Q: The target's chain ends in a tyrosine that sits within the binding site. How does the starting nanobody meet it?

The target is bacterial small ribosomal subunit protein uS8: MNTDPIADFLTRVRNASSARKKVVEIPASNTKKAMTKILFEKGYISNYKFEEDDKQGVIKIALKYNPSTKTPAITKLQRISSPGLRKYSNSKELPRVLNGLGIAIVSTSKGVVTDKEARTQNIGGEVLCYVY

The starting nanobody is: EVQLVESGGGLVQAGGSLRLSCAASGSTVSTNPVGWYRQAPGKQRVVVASILPNGRTLYSNSVKGRFTISRDNAKNTVYLQMNSLKPEDTAVYYCWLLDDNMKAYWGQGTQVTVSS

Backbone model:
Amino acid sequence: MNTDPIADFLTRVRNASSARKKVVEIPASNTKKAMTKILFEKGYISNYKFEEDDKQGVIKIALKYNPSTKTPAITKLQRISSPGLRKYSNSKELPRVLNGLGIAIVSTSKGVVTDKEARTQNIGGEVLCYVY
Amino acid sequence: EVQLVESGGGLVQAGGSLRLSCAASGSTVSTNPVGWYRQAPGKQRVVVASILPNGRTLYSNSVKGRFTISRDNAKNTVYLQMNSLKPEDTAVYYCWLLDDNMKAYWGQGTQVTVSS
């Protein structure tokens, strides 16, 4: 039983990136799909695909590396809120990860967004992770 | 453990250039976020420029187009090339590094003074 599916998602991406894998496959969920879209939009992965199956579906992520140095586009994926200790923030106190060079992914009443989007909409939520 | 040593500061006339260096030991600039902050007299320490291992950079609006952050992974050193310097760039410039535990390390600072 997976007690923290978001931590599992982050660990699978982190491990695949560290191993220099080209693609990682992860069981889908709505939150994981939303997080995947943010990772793509912010340049952390090169592409993604959502495939249907007889279950919850599969997320396929094409990982991104610097073509010269082979350095992964993702430096860190840090789980913040967890089932054992939820972490919430209002819009004014949302962290600026590395002064804006990274992002926080926040679950809000309006969906899963970045810290910048949450501040622009003046909404708070549960801080899921930091990415940089 | 982690130590950061800045150098290259000094007195320069407005419009001039300086290149700051930050030699790191106990951690690596190729695998960690690194960058520069500055603190003007009577003001808070603020970000100037940052660089990630993947090469992504961030510059404060006041220095964009004038300053360039770079690194030499073989020398474990990060640089700040400062061109078109202005008197308002006068500050103590600090190097910083963020380790795998998200703990920040700071150098002792190097003074940059820009005369008009």

A: That tyrosine, Y132, lies against binder P33, L52 and L98, one from each CDR loop. The binder's CDR2 also reaches target Y44, A73, T75, G100 and L101, its framework meets target N99, and its CDR3 meets target K76, Q78 and Y130. Numbering runs sequentially along each chain, with no antibody scheme. Every structure and outcome here is computed, and none is confirmed by experiment.

Q: Does mutating the binder with L52→M/M102→L give the target a stronger partner?

A: No, a far weaker one is predicted, so the start remains the working design. Binder L52 rests against target L101 and Y132, and binder M102 against target Q78 and Y130. The variant has no reliable placement on the target, and the loss can't be assigned to either mutation alone.

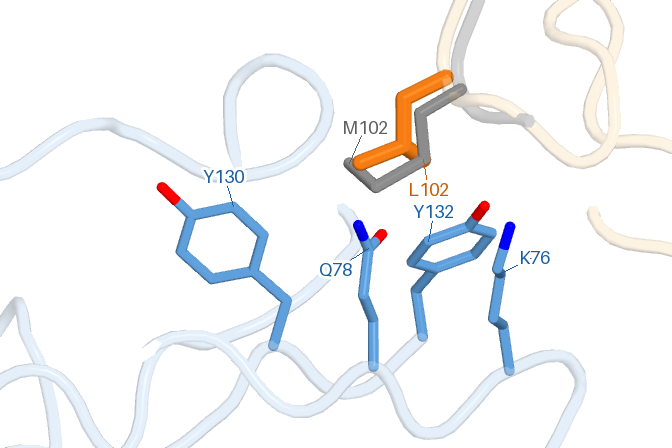
M102→L is shown with the old side chain in gray, the new one in orange, and target K76, Q78, Y130 and Y132 in blue. Each close-up shows one of several predicted models, with close polar atoms joined by dashes; the text counts only contacts that most of the models share.

Q: Is L52→N an upgrade?

A: No, a large predicted downgrade, with no dependable bound structure. Asparagine is close to leucine in size but polar, so it probably makes a poor neighbour for the hydrophobic surfaces of target L101 and Y132.

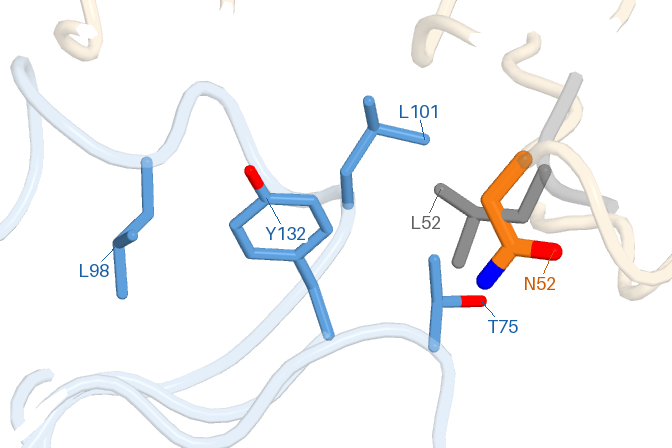
L52→N is shown beside target T75, L98, L101 and Y132.

Q: Relative to the working design, is the N54→L variant a tighter or a looser binder?

A: Far looser, as modelled. Binder N54, in CDR2, lies against target A73 and hydrogen-bonds to its backbone. Leucine may give up that bond without gaining anything in return, though its own position is uncertain.

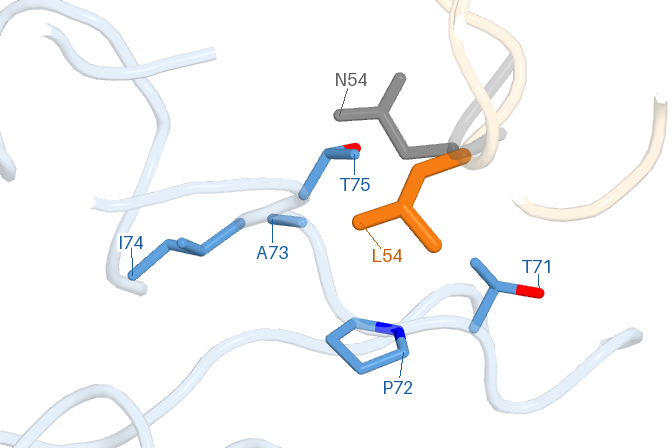
N54→L is overlaid on the earlier design's pose, near target T71, P72, A73 and T75.

Q: I'm worried L58→I/L98→I might wreck binding. Should I be?

A: Yes, binding is predicted to worsen sharply. Binder L58 covers target G100 and L101, while binder L98 touches target Y132. Isoleucine branches closer to the backbone and may fit less well, but the new contacts are unresolved, and either mutation could be responsible.

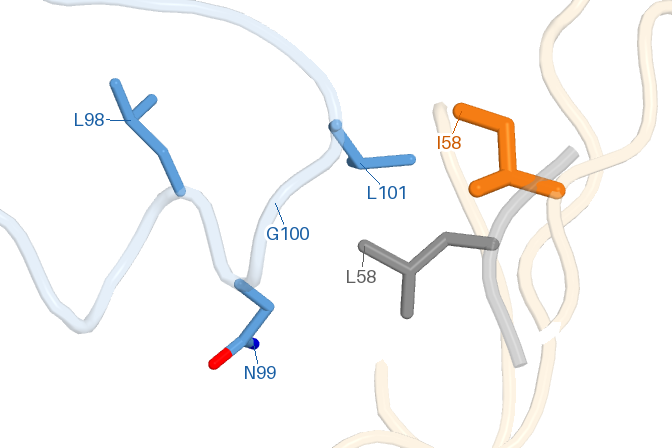
L58→I is shown with target L98, N99, G100 and L101.

Q: Does T57→D make a stronger partner for the target?

A: Yes, a stronger one is predicted, and D57 enters the working design. This CDR2 position only grazes target L101 both before and after, so the contacts don't explain the gain.

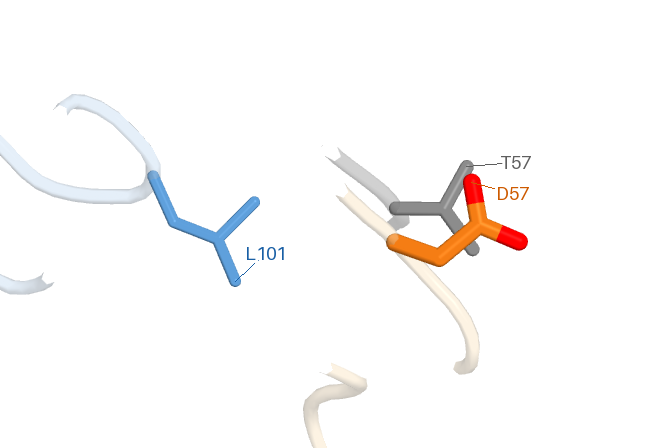
T57→D is shown next to target L101.

Q: Does R56→V count as an upgrade?

A: No, it is computed to be a steep downgrade. Binder R56, in CDR2, leans on target Y44 and hydrogen-bonds to both that residue and the backbone of target L101. The variant can't be placed with confidence, perhaps because valine lacks arginine's reach and charge.

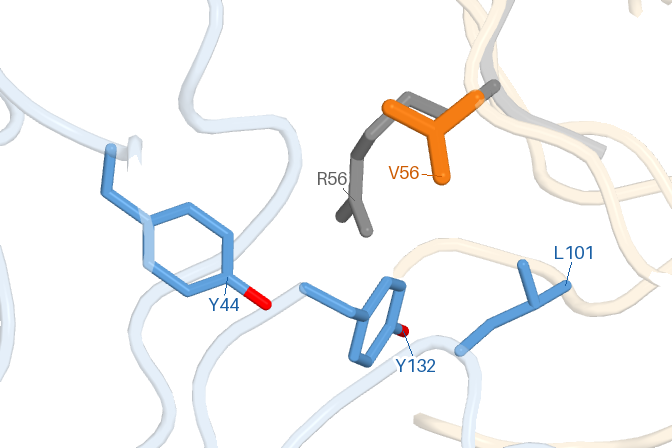
R56→V is shown with target Y44, L101 and Y132.

Q: Is binding tighter or looser with P53→S?

A: Much looser in the prediction, with no settled binding mode. Binder P53 sits against target T75. Proline also restricts the backbone, so serine may cost both that contact and the shape of CDR2.

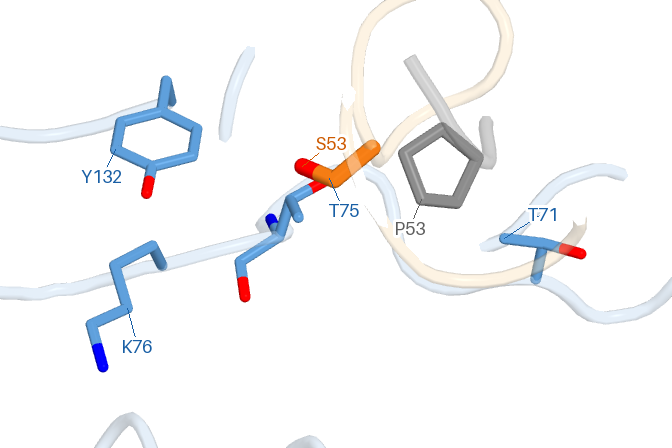
P53→S is superimposed on the earlier design's pose, beside target T71, T75, K76 and Y132.

Q: Should I worry about L58→K?

A: Yes, binding is expected to worsen, so leucine stays. Binder L58 lies across target N99, G100 and L101, whereas lysine makes a hydrogen bond to the backbone of N99. That bond apparently doesn't repay the lost packing.

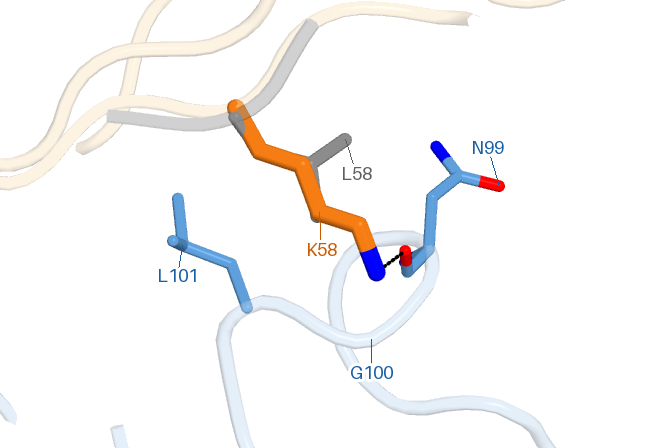
L58→K is shown against target N99, G100 and L101.

Q: Would N54→Y give the target a stronger partner?

A: Yes, the prediction is a stronger partner, and Y54 joins D57 in the working design. Asparagine bonds to the backbone of target A73, while tyrosine spreads over target Y65, N66, P72 and A73 and uses its own backbone to hydrogen-bond to N66. Elsewhere, binder P33 gains contact with target T75, and binder R56 loses its bonds to target Y44 and L101. The ring's broad contact with these target loops plausibly outweighs the losses.

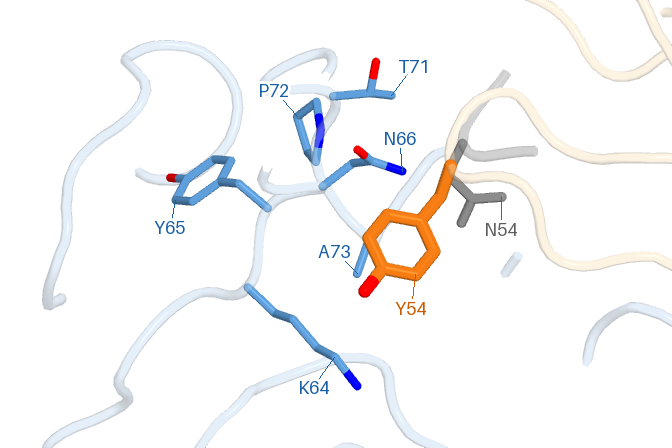
N54→Y is shown among target K64, Y65, N66, T71, P72 and A73.

Q: Is L58→F a step up?

A: No, a predicted step down, and it isn't kept. Phenylalanine touches target N99 and L101, just as leucine now does, so the contacts offer no clear reason for the drop.

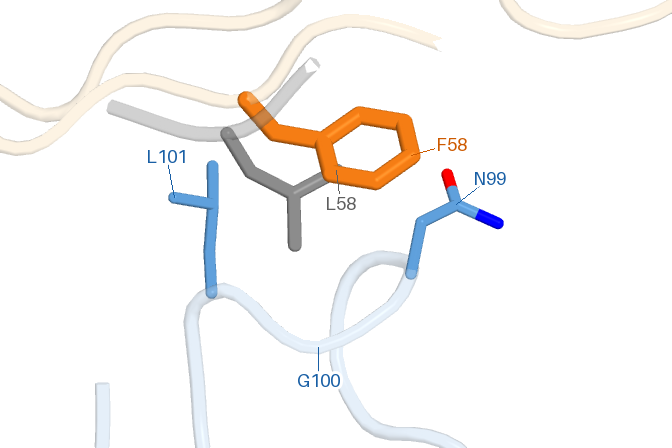
L58→F is shown beside target N99, G100 and L101.

Q: Does reverting with D57→T tighten or loosen binding?

A: Neither; predicted affinity about matches the working design, which keeps D57. Both residues merely brush target L101. Aspartate's earlier advantage doesn't show with binder Y54 present, which suggests that it depends on the surrounding sequence.

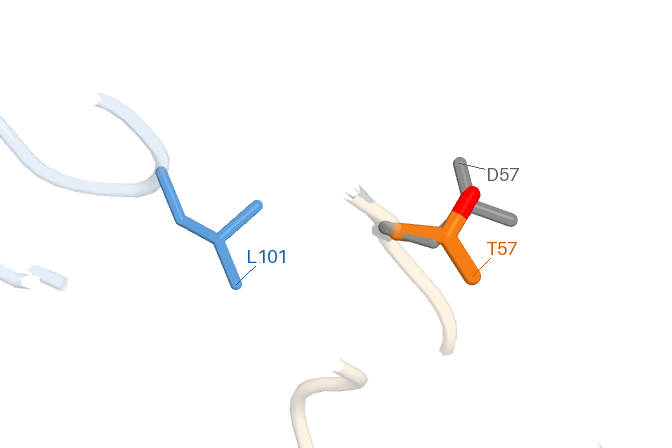
D57→T is shown near target L101.

Q: Is there reason to fear that Y54→W hurts binding?

A: Yes, modelled binding falls steeply, leaving no trustworthy complex. Binder Y54 fits against target Y65, N66, P72 and A73. Tryptophan is also aromatic, but it is bulkier and lacks the hydroxyl, so this spot seems to call for more than just a ring.

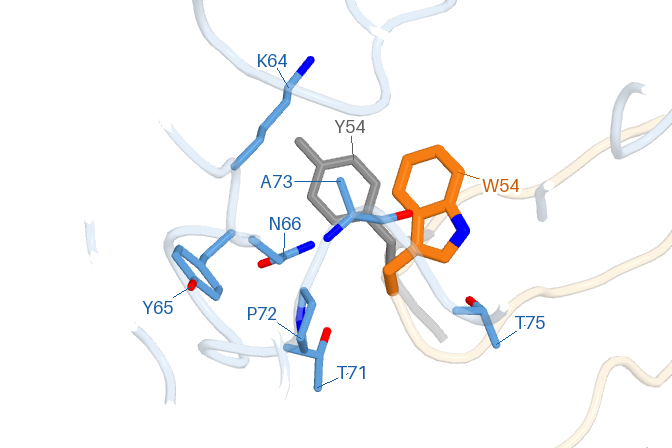
Y54→W is shown with target residues including Y65, N66, P72 and A73.

Q: Does the target get a stronger partner from P53→I?

A: No, a much weaker one is expected, and its placement is unclear. Isoleucine could offer target T75 a nonpolar surface, yet it fares badly, as serine does. That points to proline's compact ring or its hold on the backbone.

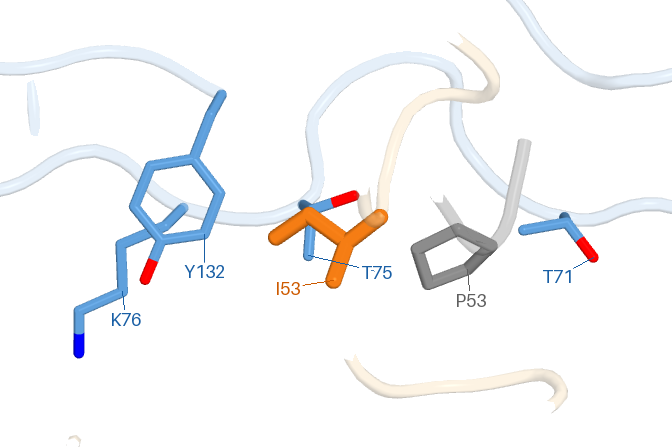
P53→I is laid over the earlier design's pose, near target T71, T75, K76 and Y132.

Q: Is S50→K/L58→F an upgrade?

A: Yes, a predicted upgrade, and both mutations pass into the working design. Binder S50, in CDR2, hardly reaches target L101, but the longer lysine hydrogen-bonds to target N99, while binder Y37 loses its own bond to that residue. F58 keeps leucine's contacts with target N99 and L101. Since L58→F alone is unfavorable in the same background, lysine appears to make the difference, though whether phenylalanine helps alongside it is unknown.

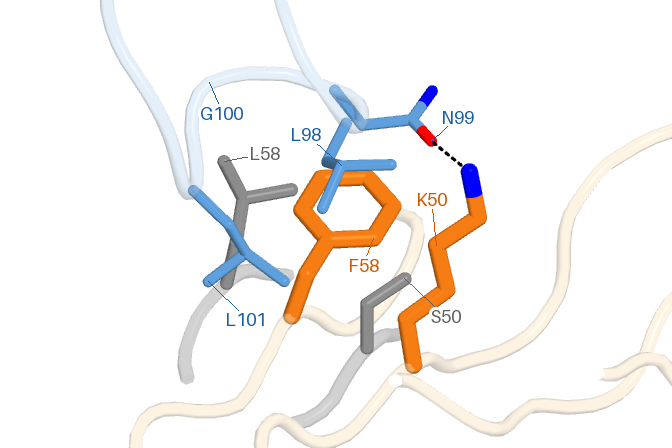
S50→K and L58→F are shown with target L98, N99, G100 and L101.

Q: Is the Y54→V/R56→Y variant tighter or looser than the working design?

A: Far looser by prediction, with no reliable bound arrangement. Valine is probably too small to replace binder Y54 against target Y65, N66, P72 and A73. Binder R56 now only skims target Y44 and L101, but its replacement may contribute too.

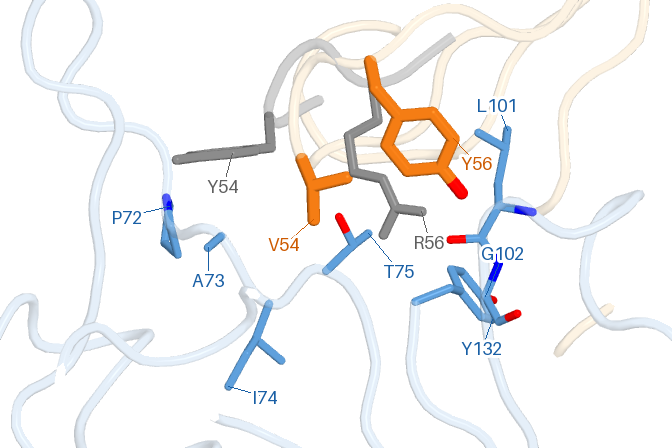
Y54→V/R56→Y is overlaid on the earlier design's pose, near target P72, A73, T75, L101 and Y132.

Q: Should I be concerned about P53→Y?

A: Yes, computed binding is far worse. Proline's contact with target T75 gives way to an uncertain complex. With small polar, branched and aromatic replacements all doing poorly, the loop likely depends on proline's geometry.

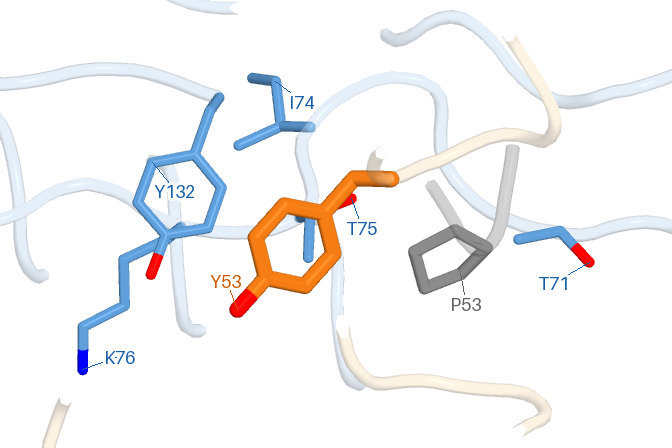
P53→Y is set on the earlier design's pose, beside target T71, I74, T75, K76 and Y132.

Q: Does R56→T yield a stronger partner?

A: No, a far weaker one is predicted, without a clear binding mode. The faint contacts of binder R56 with target Y44 and L101 don't account for so large a loss. Arginine's charge may matter, or the loop may not tolerate the branching that threonine shares with valine.

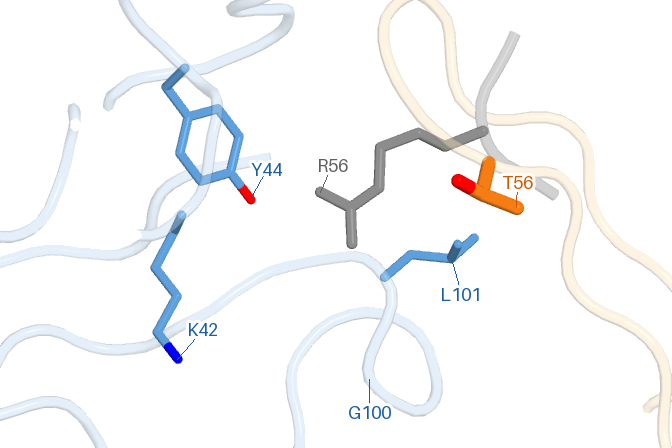
R56→T is superimposed on the earlier design's pose, with target K42, Y44, G100 and L101.

Q: Would L52→I be an upgrade?

A: No, a major downgrade as modelled, and the new contacts can't be established. Binder L52 nestles against target L101 and Y132. Isoleucine is just as large and similarly hydrophobic, so leucine's particular shape seems to count.

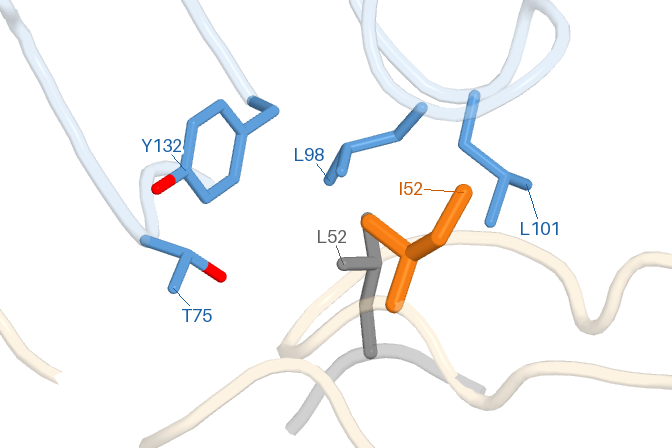
L52→I is laid over the earlier design's pose, beside target T75, L98, L101 and Y132.

Q: Which design comes out best overall?

A: The one carrying S50→K/N54→Y/T57→D/L58→F. It is predicted to bind far better than the start, and its interface is modelled with confidence.

Its sequence is: EVQLVESGGGLVQAGGSLRLSCAASGSTVSTNPVGWYRQAPGKQRVVVAKILPYGRDFYSNSVKGRFTISRDNAKNTVYLQMNSLKPEDTAVYYCWLLDDNMKAYWGQGTQVTVSS

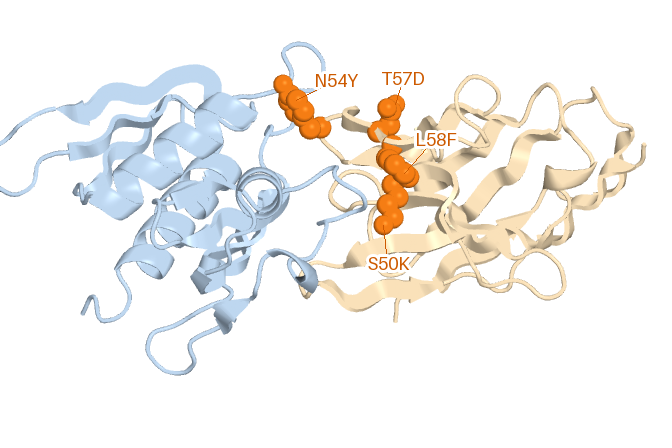
The whole final complex is shown with the target in pale blue, the binder in pale orange, and the side chains that differ from the start as orange spheres.

Q: What does this target want from a binder?

A: The predictions favor closely fitted nonpolar side chains over target L98, L101 and Y132, supplied by binder P33, L52, W96 and L98. In CDR3, the backbone of binder D100 bonds to target K76, and binder M102 rests on target Q78 and Y130, though no variant isolates those contributions.

The clearest preferences lie in the binder's CDR2: leucine at 52, proline at 53 against target T75, and tyrosine at 54 across the target loops bearing N66 and P72. Arginine is favored at 56 despite its sparse contacts. So is lysine at 50, bonding to target N99, paired with a hydrophobic residue at 58, while 57 accepts aspartate or threonine once Y54 is present.

The predictions argue against replacing binder P53 or R56, and against asparagine or isoleucine at 52, leucine or tryptophan at 54, lysine at 58, or F58 without K50. Even a swap that looks conservative can carry a large predicted cost on this surface.